# Fitting a minibinder to a plasmid stabilization protein

Let us begin with a phenylalanine, its ring standing out from a helix among aliphatic side chains, with charged residues and a short strand nearby. It belongs to our target, a plasmid stabilization protein from the Parcubacteria group.

Here is the target: MKVRYTKVALAELRDIFTYIVRDNPVAARAVIQQIEYVVERVTEFPGIGRTTDEGEVRIFPTPPFPYLVFYTVEREEVIIRNIRHAGRMRP

And here is the starting design, a minibinder of 66 residues: MKPFSDKEVEAAIKASDKAFEIAEKLNDEEREKAAEKLEKIAKAGGERIYFIFKIAIFLLKYFDEQ

Every structure we discuss is a model, and every effect on binding is a computed estimate that no experiment has checked.

At the start, the binder lays its first and third helices against the target, and its tail reaches the target's strand. Each mutant is made from the working design, the best so far, and compared with it. Substitutions are always in the binder, and they carry forward only when the prediction improves.

## 1. Phe63Pro

We start with Phe63Pro, and the predicted effect is negative. The phenylalanine, in the loop just after helix 3, rests against the target's Lys7 and Leu10. With proline, the binder cannot be placed reliably, so we have no new contacts to read. Losing the ring may be responsible, as may proline's restricted backbone.

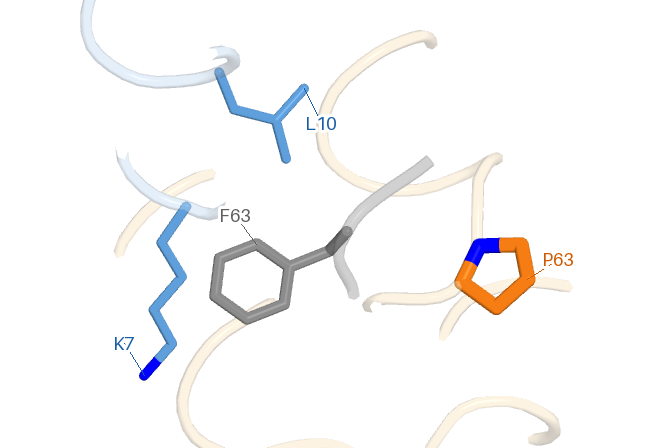
Phe63Pro is overlaid on the earlier design's pose, with the old side chain in gray, the new one in orange and the target's Lys7 and Leu10 in blue. Throughout, dashed lines are the polar contacts of just the one model drawn; the description keeps to bonds found in a majority of the models.

## 2. Phe63Tyr

Phe63Tyr leaves the modelled interface about as good as before. Tyrosine lies against the same target residues, Lys7 and Leu10, so its hydroxyl seems to be accommodated without adding anything. We keep phenylalanine.

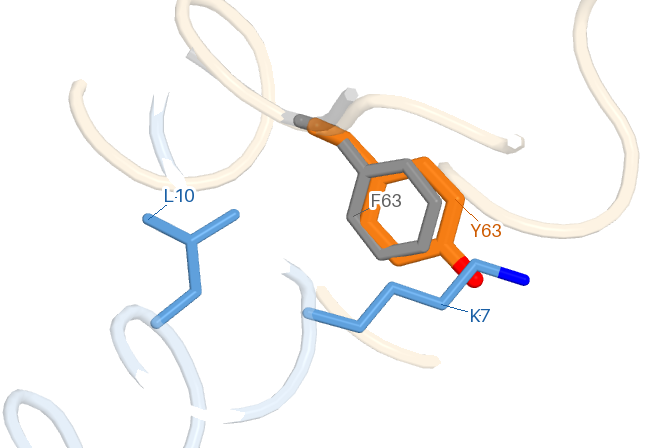
Phe63Tyr is shown beside the target's Lys7 and Leu10.

## 3. Ile55Leu

For Ile55Leu, in helix 3, the predicted effect is neutral. Isoleucine touches the target's Phe17 and Ile32, while leucine keeps Phe17 and trades Ile32 for Leu13 and Arg14. The two isomers apparently cover this largely hydrophobic patch comparably well, and isoleucine stays.

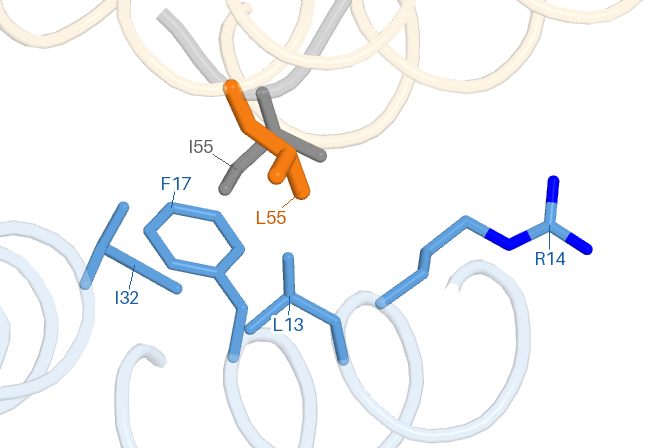
Ile55Leu appears among the target's Leu13, Arg14, Phe17 and Ile32.

## 4. Asp17Glu, Phe51Leu and Phe58Ile

Now we combine Asp17Glu, Phe51Leu and Phe58Ile, and the modelled interface improves greatly. In helix 1, the binder's Asp17 forms a salt bridge with the target's Arg14, whereas glutamate finds no lasting partner. In helix 3, Leu51 retains the old ring's contacts with the target's Phe17, Pro25 and Arg29 but lets go of Val21. Ile58 keeps the target's Leu13 and Glu36 while giving up Tyr5 and Leu10.

Notice what happens elsewhere. The binder's Val9 leaves target Val21, but its Ile55 reaches target Leu13, and its Tyr62 and Asp64 gain backbone hydrogen bonds to the main chain of target Tyr5. Perhaps smaller side chains let helix 3 settle so that the tail can pair with the strand. This mutant alone cannot apportion the credit, and all three substitutions enter the working design.

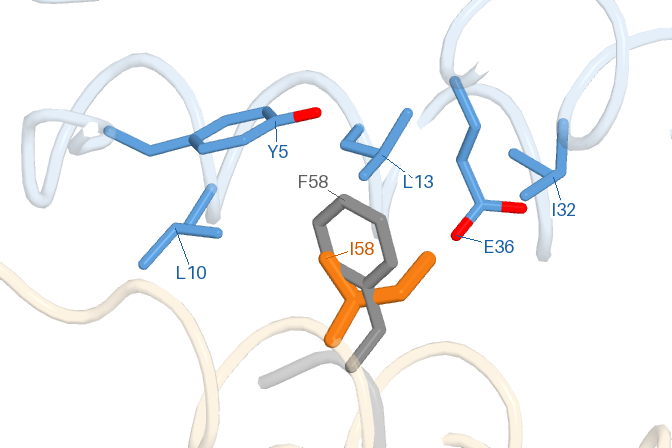
Phe58Ile is drawn with the target's Tyr5, Leu10, Leu13, Ile32 and Glu36.

## 5. Glu65Pro

Glu65Pro, in the tail, is predicted to stabilize the complex substantially. Glutamate only grazes the target's Lys7, and proline only grazes its Arg4, so the contacts do not explain the gain. One possibility is that proline stiffens the tail beside its backbone hydrogen bonds, lowering the cost of holding it in place. We carry Pro65 forward.

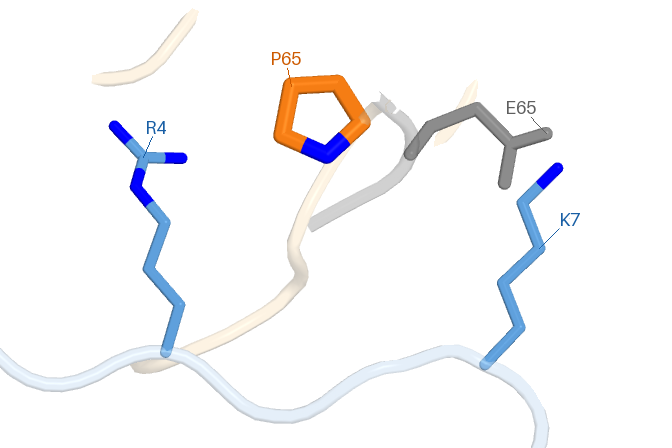
Glu65Pro is seen near the target's Arg4 and Lys7.

## 6. Ile58Ala

With Ile58Ala, the modelled interface deteriorates sharply. In the current model, isoleucine nestles against the target's Tyr5, Leu13 and Glu36, while alanine scarcely reaches Leu10 and Leu13. The binder's Lys54 picks up target Phe17, and its Phe20 loses target Leu10. A lone methyl group probably leaves this space underfilled, and we retain isoleucine.

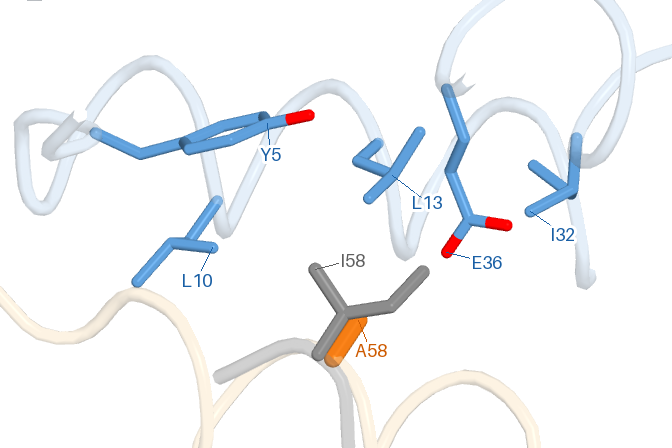
Ile58Ala is shown with the target's Tyr5, Leu10, Leu13, Ile32 and Glu36.

## 7. Leu59Thr

Leu59Thr gives us a better predicted binder. Both side chains sit in helix 3 against the target's Leu10, and the visible gain lies farther along, where the binder's Pro65 now presses on target Arg4. The shorter side chain may let the end of the binder seat more comfortably, though the local contacts offer no clear reason. Thr59 joins the working design.

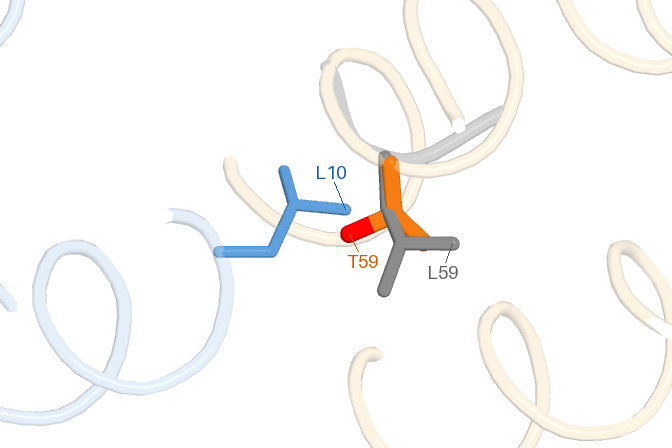
Leu59Thr faces the target's Leu10.

## 8. Lys61Arg

Lys61Arg makes little difference to predicted binding. Neither side chain keeps in touch with the target from this position in helix 3, and the charge is conserved. The binder's Ile58 picks up target Tyr5 without evident benefit, so lysine remains.

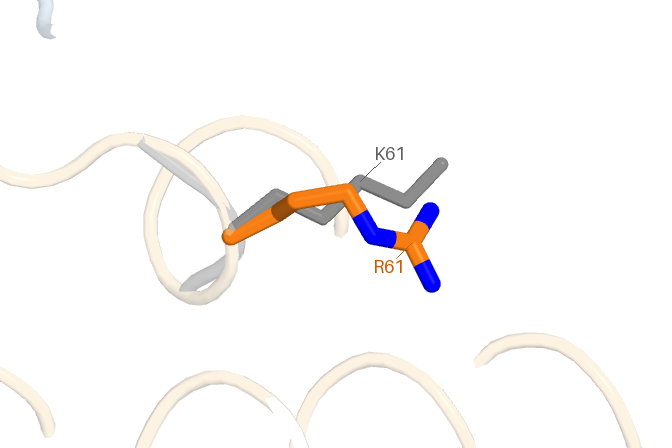
Lys61Arg is shown with no target residue near enough to draw.

## 9. Asp28Glu

Moving to helix 2, we find that Asp28Glu is expected to bind about as well as the working design. Aspartate forms a salt bridge with the target's Arg4, while the longer glutamate lies against its Lys2 and pairs with that charge instead. It looks like an even exchange, and we keep aspartate.

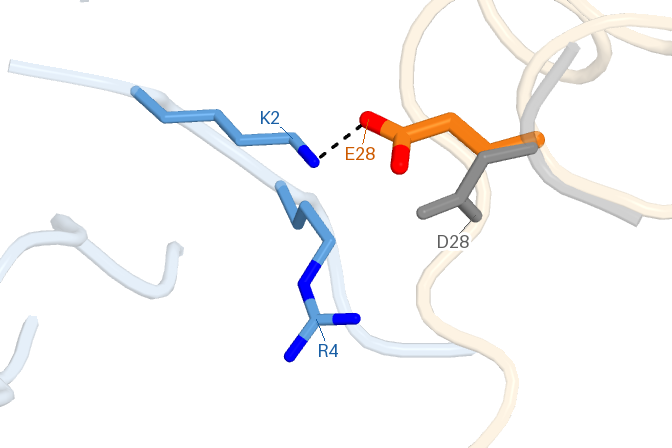
Asp28Glu appears beside the target's Lys2 and Arg4.

## 10. Pro3Tyr, Arg31Trp and Asp64Arg

Together, Pro3Tyr, Arg31Trp and Asp64Arg are predicted to destabilize the complex severely. In the opening loop, tyrosine touches the target's Asp23 just as proline does. In helix 2, tryptophan removes a positive charge from near target Arg4 but makes no consistent contact. In the tail, Arg64 still leans on target Arg4 and makes a backbone hydrogen bond to it, yet loses the main-chain pairing with target Tyr5.

The target's Arg4 also loses its salt bridge to the binder's Asp28, its hydrogen bond to Phe63 and its contact with Pro65, although binder Phe63 gains target Leu10. Placing arginine beside arginine plausibly disturbs the tail, but we cannot single out one substitution. None is kept.

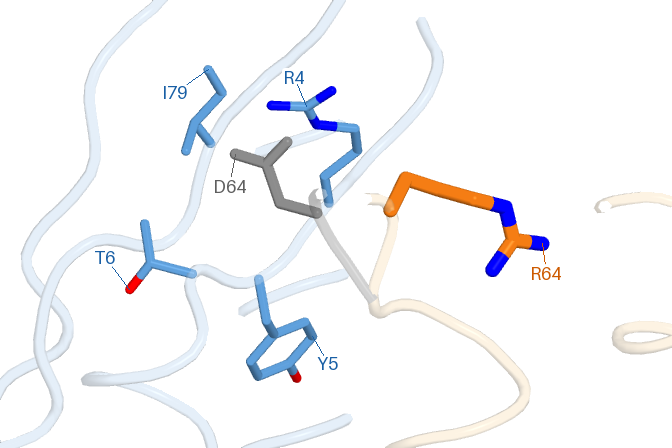
Asp64Arg is drawn with the target's Arg4, Tyr5, Thr6 and Ile79.

## 11. Leu51Phe

Leu51Phe restores the starting residue, and the result is a far poorer predicted binder. Like leucine, the ring touches the target's Phe17 and Arg29, and it adds Ala28. The binder's Val9, Ala12 and Phe20 even gain target Val21, Phe17 and Ala11, respectively.

But look at the binder's ends. Pro3 leaves target Asp23, Phe4 loses its backbone hydrogen bond with target Arg22, and Pro65 leaves target Arg4. The bulkier ring seems to shift how the whole binder sits. Because this substitution stands alone, we can say that leucine is favored here in its own right, and it stays.

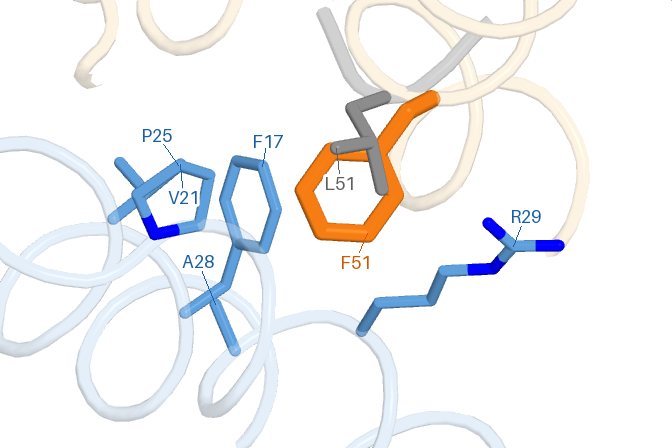
Leu51Phe sits among the target's Phe17, Val21, Pro25, Ala28 and Arg29.

## 12. Tyr62Phe

At the end of helix 3, Tyr62Phe has no appreciable predicted effect. Either ring rests on the target's Val3 and Tyr5, and the backbone hydrogen bond to that tyrosine persists. The binder's Ile58 also gains contact with it. The hydroxyl appears dispensable, but the working design is unchanged.

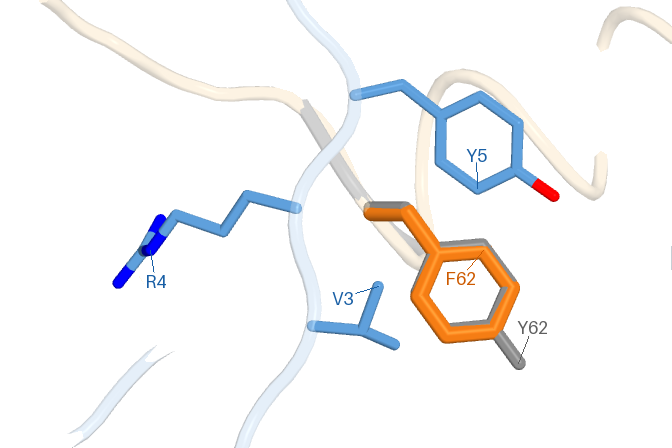
Tyr62Phe lies alongside the target's Val3, Arg4 and Tyr5.

## 13. Tyr62Trp

With Tyr62Trp, the modelled interface neither improves nor deteriorates. Tryptophan preserves the contacts with the target's Val3 and Tyr5, including the backbone hydrogen bond. This position seems roomy enough for any of the three aromatic rings, and we stay with tyrosine.

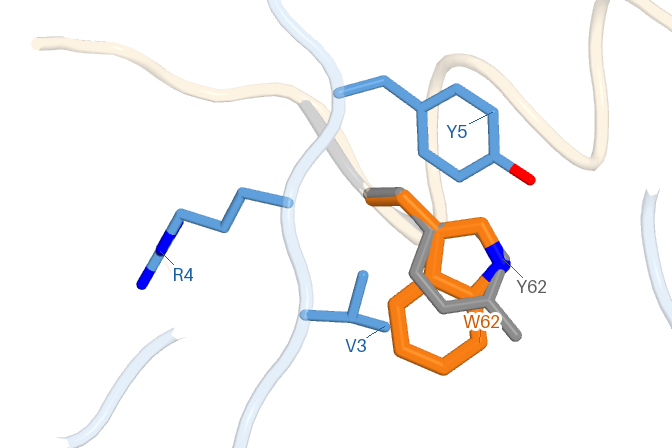
Tyr62Trp is shown against the target's Val3, Arg4 and Tyr5.

## 14. Pro3Lys, Asp64Glu and Pro65Asp

The mutant carrying Pro3Lys, Asp64Glu and Pro65Asp is expected to be a weaker binder. Lysine maintains the contact with target Asp23. Glu64 keeps target Arg4 and the backbone bond to target Tyr5, and extends to the target's Thr6 and Ile79. Asp65, however, loses proline's hold on target Arg4 and finds no replacement. A more flexible tail would fit what we saw with Glu65Pro, although the other substitutions may contribute. We set all three aside.

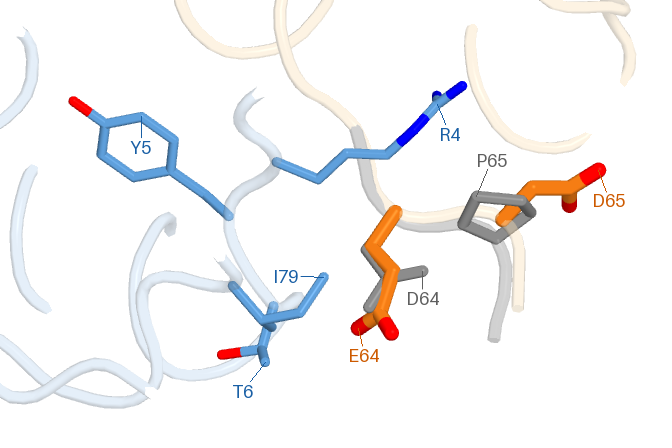
Asp64Glu and Pro65Asp appear with the target's Arg4, Tyr5, Thr6 and Ile79.

## 15. Ile13Val, Ser16Glu and Phe20Ala

Ile13Val, Ser16Glu and Phe20Ala all fall in helix 1, and their combined predicted effect is neutral. Valine keeps isoleucine's contact with target Thr18. Glu16 touches target Arg14, as serine does, and adds a salt bridge, while Ala20 gives up the ring's contacts with the target's Lys7 and Leu10.

Elsewhere, the binder's Glu17 pairs with target Arg14, its Phe4 gains a backbone hydrogen bond with target Val21, and its Ile58 meets target Tyr5. Gains may offset losses, or none may matter much. The working design stands.

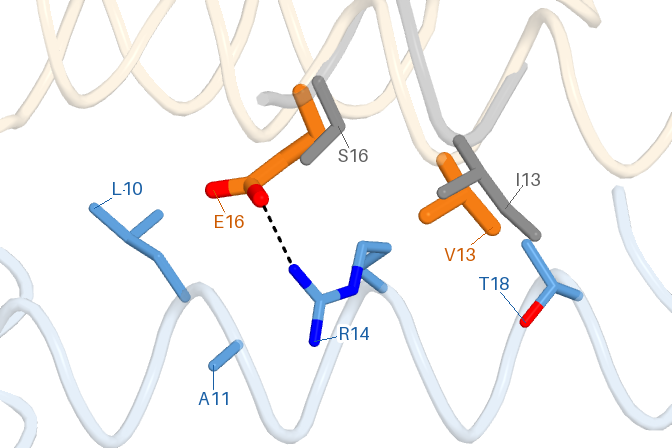
Ser16Glu and Ile13Val are drawn with the target's Leu10, Ala11, Arg14 and Thr18.

## 16. Ser16Ala

Ser16Ala yields a comparable predicted binder. Both small side chains touch the target's Arg14, suggesting that the hydroxyl contributes little. Serine is retained.

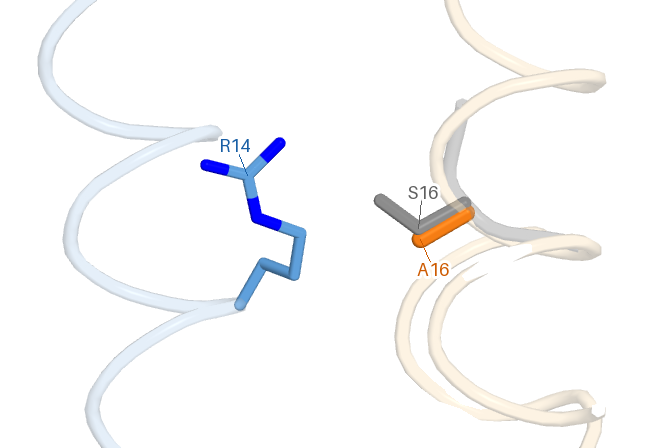
Ser16Ala is seen next to the target's Arg14.

## 17. Phe20Asp, Ile55Tyr and Thr59Ser

For Phe20Asp, Ile55Tyr and Thr59Ser, the predicted effect is strongly negative. Where Phe20 covers the target's Lys7 and Leu10, aspartate merely brushes Leu10. Tyr55 keeps the target's Leu13, Arg14 and Phe17 but loses Ile32, and Ser59 still touches target Leu10. The backbone hydrogen bond of binder Phe4 moves from target Arg22 to Val21, and binder Asp6 loses its salt bridge with that arginine.

A large ring may crowd the center, and a charge may sit poorly beside a leucine, but these effects cannot be separated here. We keep none of the substitutions.

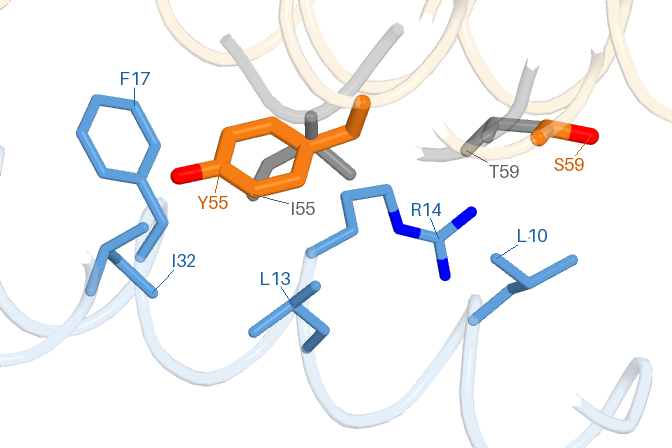
Ile55Tyr and Thr59Ser are shown with the target's Leu10, Leu13, Arg14, Phe17 and Ile32.

## What this target wants from a binder

The best design overall is mutant 7, which carries Asp17Glu, Phe51Leu, Phe58Ile, Leu59Thr and Glu65Pro. It is a far better predicted binder than the start, and its interface is modelled with confidence.

Here is its sequence: MKPFSDKEVEAAIKASEKAFEIAEKLNDEEREKAAEKLEKIAKAGGERIYLIFKIAIITLKYFDPQ

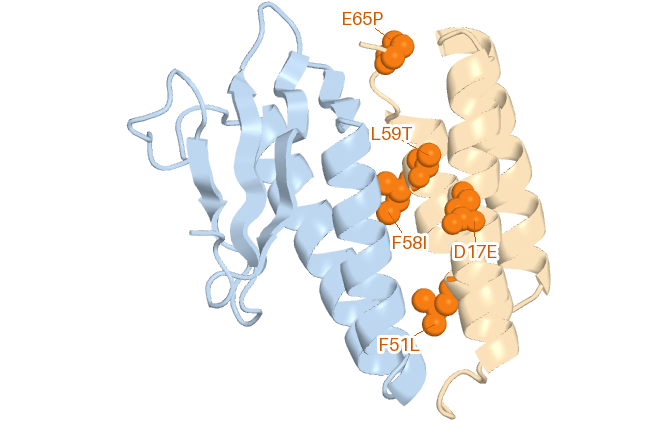
The whole final complex shows the target in pale blue and the binder in pale orange, with orange spheres marking the side chains that differ from the start.

The predictions favor medium-sized aliphatic side chains along helix 3, facing the target's Leu13, Phe17 and Ile32. That means leucine at binder position 51, isoleucine at 58, and isoleucine at 55, where leucine does equally well in the starting design. At 59, threonine is preferred to leucine. Around this core, the binder's Asp6, Glu24, Glu47 and Lys54 pair with the target's Arg22, Lys7, Arg29 and Glu36, respectively, though no mutant tests them directly.

They also favor backbone pairing with the target's Tyr5. The designs that fare best have aromatic rings at binder positions 62 and 63, aspartate at 64 and proline at 65, with either acidic residue at 28 to meet the strand's positive charges. Binder positions 16 and 61 tolerate the substitutions tried.

Finally, the predictions argue against phenylalanine at binder position 51, alanine at 58 and proline at 63. With less certainty, because they come in combinations, we should be wary of aspartate at 20, tyrosine at 55 and arginine at 64. Aim for a central helix that fills the hydrophobic patch without crowding it, so that both ends of the binder can reach the target's backbone.